The target is a DUF317 domain-containing protein from Streptomyces.

Target sequence: MDAPTARNRPPTHPRIPAPPPPARLALRPPSFPPGPVCGAWWPRSDDLEAELPGLAEAFADQKSRVTRIASHRETWSTAPRTLRVPGHTVQAAWLVSGCDPHSIRLFSRNLRRWDLLVIPPDTVDTTAARLMTAAADPTNHLTASALMAAERRRLPGNDTQ

Starting minibinder sequence: SNLEKLKVVIDVKGKKKEYVMEYDPNEFADEGPSFKRNADGSLEIEVDGQKVKVYADDEEADTIIVEAEKEVSPKEAIDEIKKVMSKQIYNQ

Modelled complex:
Amino acid sequence: MDAPTARNRPPTHPRIPAPPPPARLALRPPSFPPGPVCGAWWPRSDDLEAELPGLAEAFADQKSRVTRIASHRETWSTAPRTLRVPGHTVQAAWLVSGCDPHSIRLFSRNLRRWDLLVIPPDTVDTTAARLMTAAADPTNHLTASALMAAERRRLPGNDTQ
Amino acid sequence: SNLEKLKVVIDVKGKKKEYVMEYDPNEFADEGPSFKRNADGSLEIEVDGQKVKVYADDEEADTIIVEAEKEVSPKEAIDEIKKVMSKQIYNQ
Repeated sequence: MDAPTARNRPPTHPRIPAPPPPARLALRPPSFPPGPVCGAWWPRSDDLEAELPGLAEAFADQKSRVTRIASHRETWSTAPRTLRVPGHTVQAAWLVSGCDPHSIRLFSRNLRRWDLLVIPPDTVDTTAARLMTAAADPTNHLTASALMAAERRRLPGNDTQ
Repeated sequence: SNLEKLKVVIDVKGKKKEYVMEYDPNEFADEGPSFKRNADGSLEIEVDGQKVKVYADDEEADTIIVEAEKEVSPKEAIDEIKKVMSKQIYNQ
């Protein structure tokens, strides 16, 4: 076996899997009366198994650890009952009616709850920024779907049938 | 329907009884319960004058565990849990 003391910068330490990229997330400060969403999340793809670890990391302390989610079935390419994130698993409830298709609901182990606007991954950066700002505004009273609809009305060409 | 079902397991010194909680995830509570969040990731609430530990079960989807040292009213335990789960009621 070759002695690698002079070889190109190979790993000289145990390989550690790359951490998930930080979630693109905006949360409103606590406010009363509560709004229909407490912020927005802009995932990088429609693959929830790939995207959830980064979101869960934002809530990684024991008091805020996400244990359950509820989301609309059609938002994501798959709908597993259990999703793996670093250090634990997350149980998923897949909703098909009676829920806002543009939101995701998170529950922590100590029963905190967050309802987030899910911004489609392919959204243009400036539009996503406006949606994140609007969803995190403490005066916002629009639902996730209403926020998406208001943004569509602002875009050129939305007046066509 | 808009109502969701969660299982609530009330565990009094190892004796477990199961209940169904139906709640409206879009309902807001006008009042918040008195509670404390523990370092171990559980919630402490007061039910029937007794402090009980509450947390989501890691193994069973949609199950909430209530650990108590004395019997508690299932209705009162469930009512307090619903208040905690109300959207954005707590500024913490």

All structures here are computed, and every effect on binding is a prediction drawn from them rather than a measurement.

The first mutant, Q88F, is predicted to weaken binding greatly. Binder loop residue Q88 only grazes target P34, G35, V37 and C38. With phenylalanine there, no reliable complex emerges, which these faint contacts do not explain.

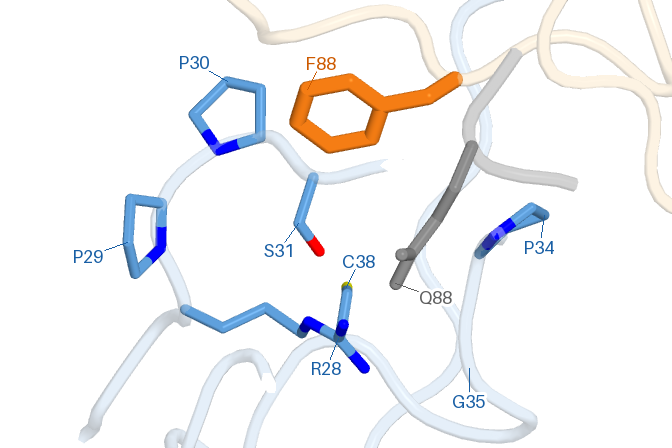
Q88F overlaid on the parent's pose near target P34, G35 and C38, with the old side chain gray, the new one orange and target residues blue. Each close-up shows one of several predicted models, with close polar atoms joined by dashes; a bond that most other predictions lack is treated as absent in the text.

Combining R37D, D40L and V84L sends computed binding sharply down. In the parent sequence, strand residue R37 hydrogen-bonds to target N110 and lies against R112, the loop backbone at D40 bonds to target R109, and helix residue V84 brushes target L111. The mutant cannot be placed reliably, and no single change can be blamed.

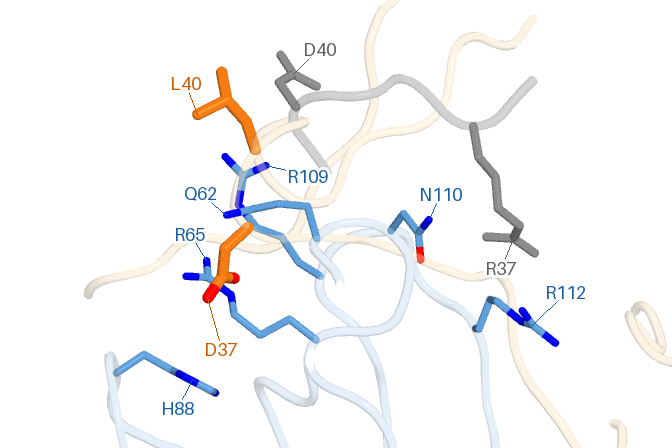
R37D and D40L overlaid on the parent's pose near target R109, N110 and R112.

F28V is far superior by the score and becomes the parent sequence. Binder loop residue F28 rests on target G35, whereas valine lightly touches target R105 and R113. Binder E4 gains a salt bridge to target R81, and binder P25 and N26 settle on target A93 and L95, although the D40 backbone bond is lost. Removing the bulky ring may let the loop seat better.

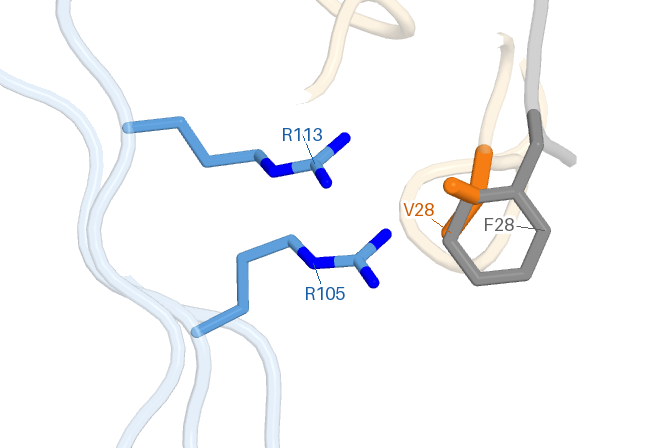
F28V near target R105 and R113, with the old binder overlaid on the new pose.

Together, V20E, V28D and I64L are predicted to strengthen binding greatly, and all three are carried forward. D28 replaces valine's light touch with salt bridges to target R105 and R113, despite the like charge of target D115 nearby. Binder strand position 20 has no lasting contact before or after, while strand position 64 now grazes target L111. Binder M85 also gains contact with L111, and N26 loses a backbone bond to target R105. The salt bridges are the likeliest cause, though this mutant does not isolate them.

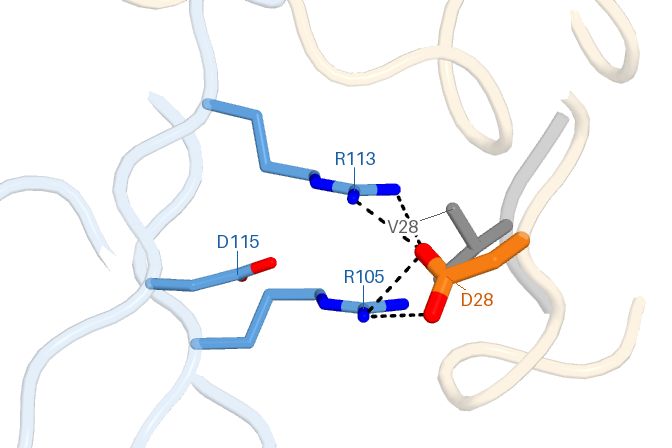
V28D with target R105, R113 and D115.

The mutant carrying E27D, D58E and D62E is far inferior by the score. These binder loop changes preserve charge but alter reach, and the pose shifts. The backbone bond at position 27 moves from target R105 to R68. Position 58 trades salt bridges with target R65 and R109 for one with R112 and a backbone bond to K63, while position 62 leaves target Q91 to pair with R109. Charge alone seems insufficient to preserve the fit.

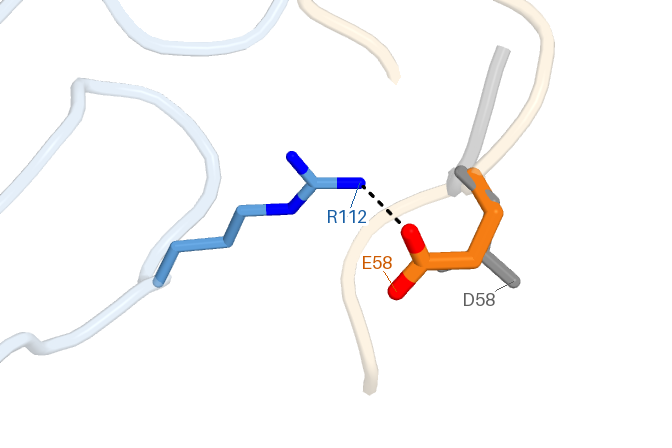
D58E near target R112, with the old binder overlaid on the new pose.

Computed binding drops steeply with D28K, S86W and Q88M. The binder adopts another pose, in which K28 lacks aspartate's salt bridges and W86, on the helix, lacks serine's backbone bond to target R113. M88 lies against target F107 and L111, replacing glutamine's hydrogen bond to the target G35 backbone. Repulsion between lysine and the target's arginines may contribute.

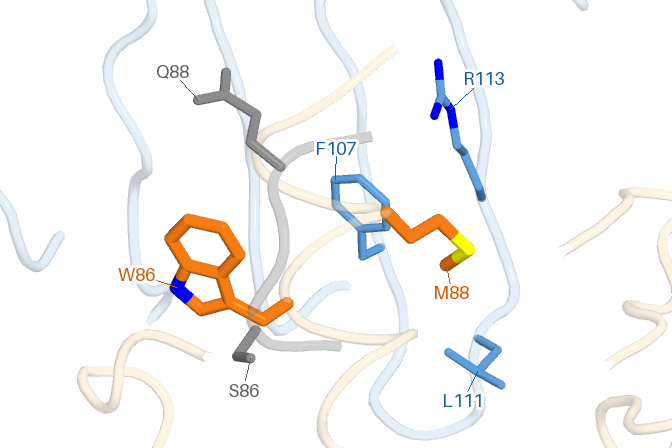
Q88M and S86W near target F107, L111 and R113, with the old binder overlaid on the new pose.

L6A is predicted to impair binding severely. Leucine on the binder's first strand lies against target R68, but alanine makes no lasting contact. Binder N2 also loses its hold on target L95, V96 and S97, suggesting that leucine helps position the N-terminus.

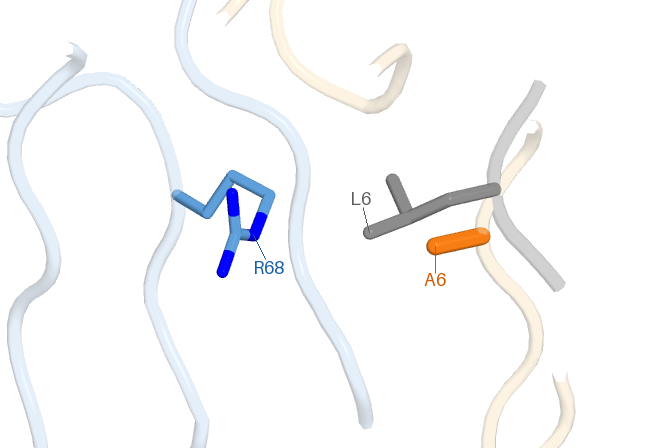
L6A beside target R68.

With D28Y, computed binding goes down. The salt bridges to target R105 and R113 disappear, and tyrosine finds no stable partner. Binder N2, P25 and N26 also lose contacts with target V96, A93 and L95, respectively. This single change supports the value of a small acidic residue here.

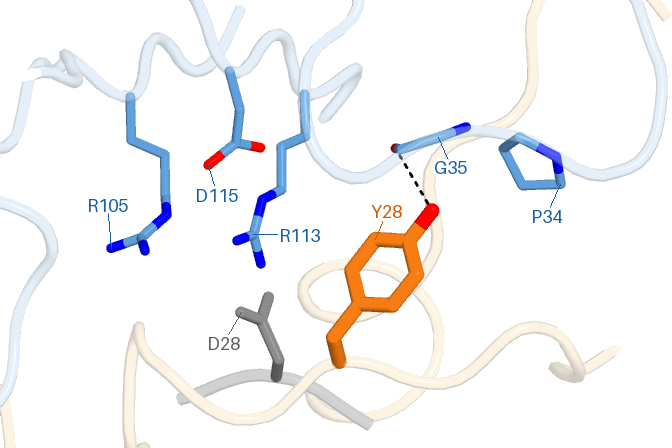
D28Y with target R105, R113 and D115.

A large predicted loss of binding follows L6V, R37L and Q88K. In the parent sequence, these positions contact target R68, N110 and R112, and G35, respectively. Leucine cannot supply arginine's side-chain hydrogen bond to the N110 backbone, but the mutant yields no dependable pose, and the three effects cannot be separated.

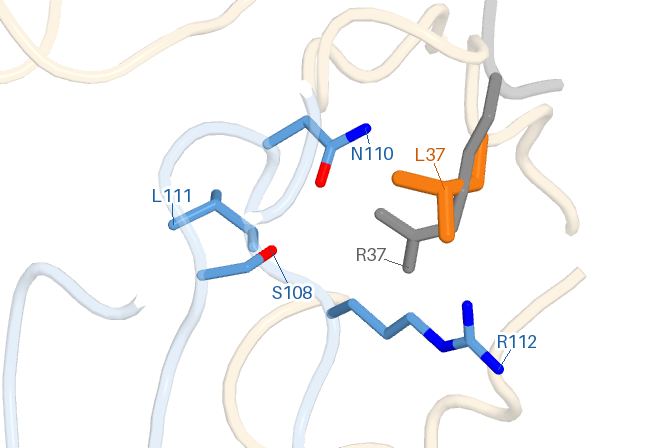
R37L overlaid on the parent's pose near target N110, L111 and R112.

L6F is predicted to weaken binding markedly. Phenylalanine still lies against target R68, yet binder N2, A56 and M85 lose contacts with target V96, T67 and R113, respectively. Binder R37 also approaches the like charge of target R112. New contacts from binder N26 to target R105 and binder Q88 to target D115 apparently do not compensate. Since alanine also fares poorly, leucine's size and shape probably matter.

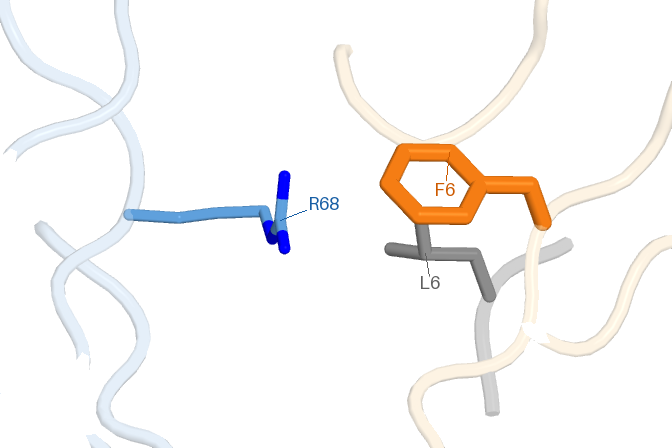
L6F beside target R68.

S42T leaves computed binding essentially unchanged, and the parent sequence is retained. Serine and threonine at this binder strand position both just brush target N110, so the added methyl group has little to act on. Binder Y90 and N91 gain contacts with target G35 and P30, to no evident benefit.

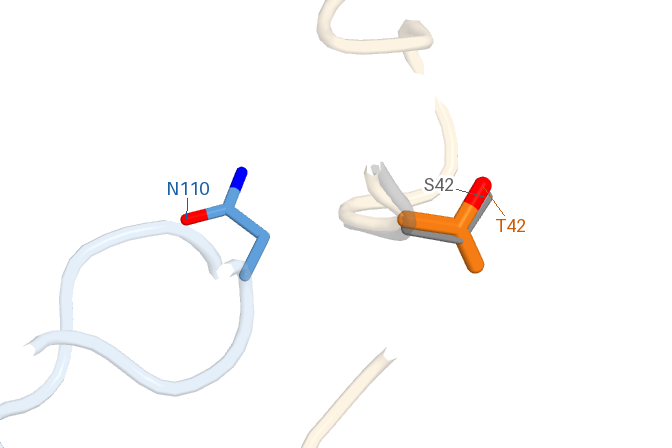
S42T beside target N110.

By the score, R37Y is much inferior. Arginine bonds to the target N110 backbone and rests on R112, whereas tyrosine bonds to the L111 backbone and lies against L111, R112 and R113 in an altered pose. Arginine's long, flexible hydrogen-bond donor may help set the binder's position, even on this positively charged surface.

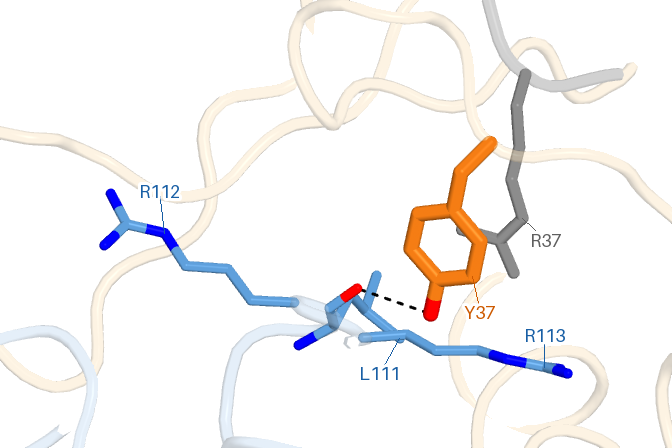
R37Y near target L111, R112 and R113, with the old binder overlaid on the new pose.

The changes L6V, D28Y and E71I are together predicted to impair binding greatly. The binder docks differently: position 6 moves from target R68 to R109, and position 28 exchanges its salt bridges for contact with target R68 and A93. Loop position 71 stays free of lasting contacts. D28Y is unfavorable alone and probably accounts for part of the loss.

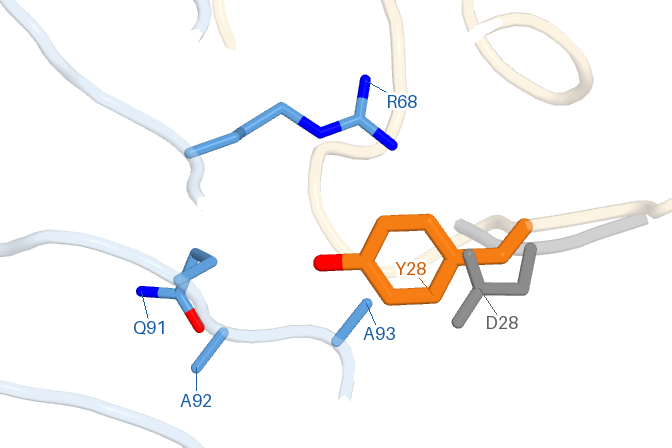
D28Y near target R68 and A93, with the old binder overlaid on the new pose.

For Y55F, M85D and Y90Q, computed binding falls sharply. In the parent sequence, strand residue Y55 rests on target R109 and loop residue Y90 skims target R113. Helix residue M85 covers target F107 and L111 and bonds through its backbone to R113. No reliable pose results. A charge against that hydrophobic pair is plausibly costly, although M85D is not tested alone.

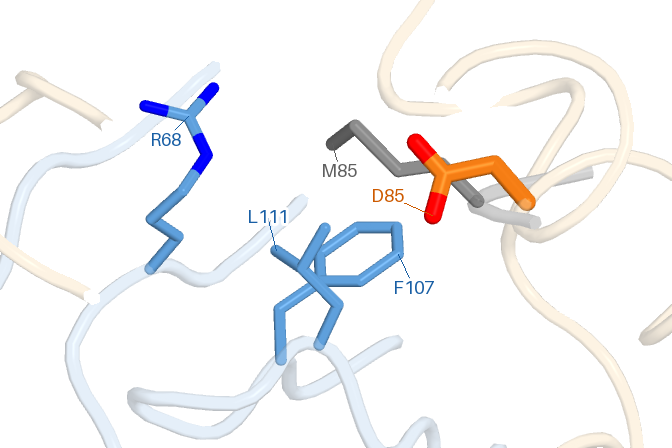
M85D overlaid on the parent's pose near target F107 and L111.

Q88W is inferior by the score. Tryptophan rests on target G35 instead of hydrogen-bonding to its backbone, and binder S86 loses its backbone bond to target R113. Together with Q88F, this suggests that the site suits a slender polar amide better than an aromatic ring.

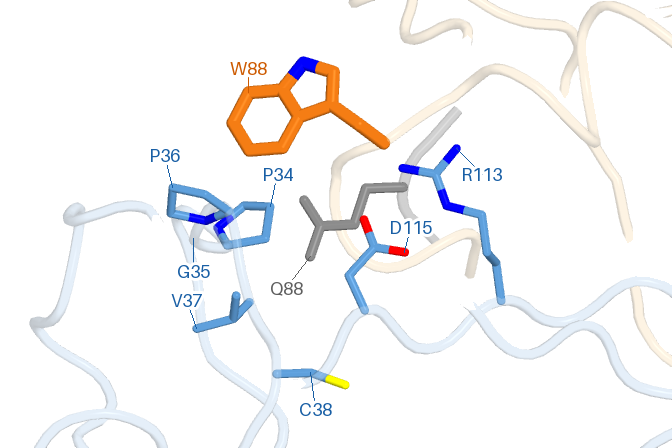
Q88W near target G35 and R113.

Introducing G41D, S42P and Q88K is predicted to weaken binding severely. In the parent sequence, the G41 backbone bonds to target R109, S42 grazes target N110, and Q88 bonds to target G35. The mutant has no credible pose. Replacing glycine and adding an adjacent proline could distort the binder strand, but lysine may also contribute.

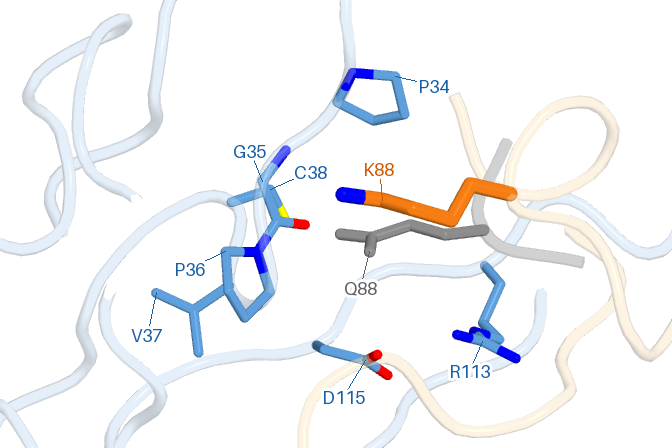
Q88K overlaid on the parent's pose near target G35 and R113.

The best design differs from the start by V20E, F28D and I64L. It is far superior by the score, and its interface is predicted with confidence.

Final sequence: SNLEKLKVVIDVKGKKKEYEMEYDPNEDADEGPSFKRNADGSLEIEVDGQKVKVYADDEEADTLIVEAEKEVSPKEAIDEIKKVMSKQIYNQ

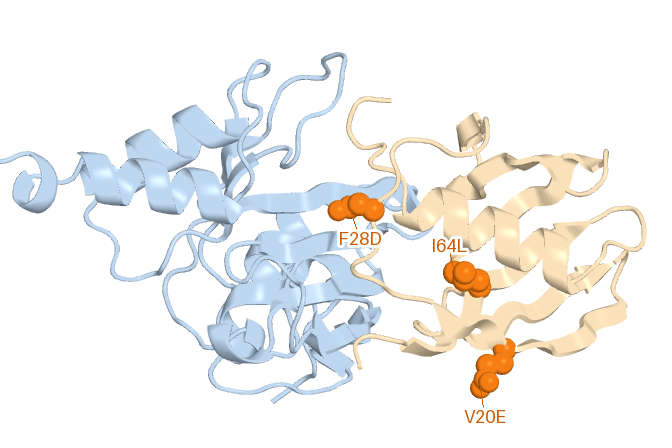
The final complex, with the target pale blue, the binder pale orange and side chains that differ from the start as orange spheres.

The predictions favor a binder that meets this arginine-rich surface with well-placed acids, backbone hydrogen bonds and a few aliphatic side chains. The clearest preferences are a small acid at binder position 28 facing target R105 and R113, leucine at 6 against target R68, arginine at 37 reaching the target N110 backbone, and glutamine at 88 bonding to target G35.

Less directly tested are binder E4 pairing with target R81, D58 with target R65 and R109, and hydrophobic M85 on target F107 and L111. The same holds for binder G41, Y55 and A56 around target R109, and N2, P25 and N26 along target A93 to C99. Binder position 42 tolerates serine or threonine.

The predictions disfavor aromatic rings at binder positions 6, 28, 37 and 88, and shortening L6 to alanine. Combined changes also counsel caution with lysine at 28 or 88, a charge at 85, proline at 42 and altered lengths of the acidic loop residues.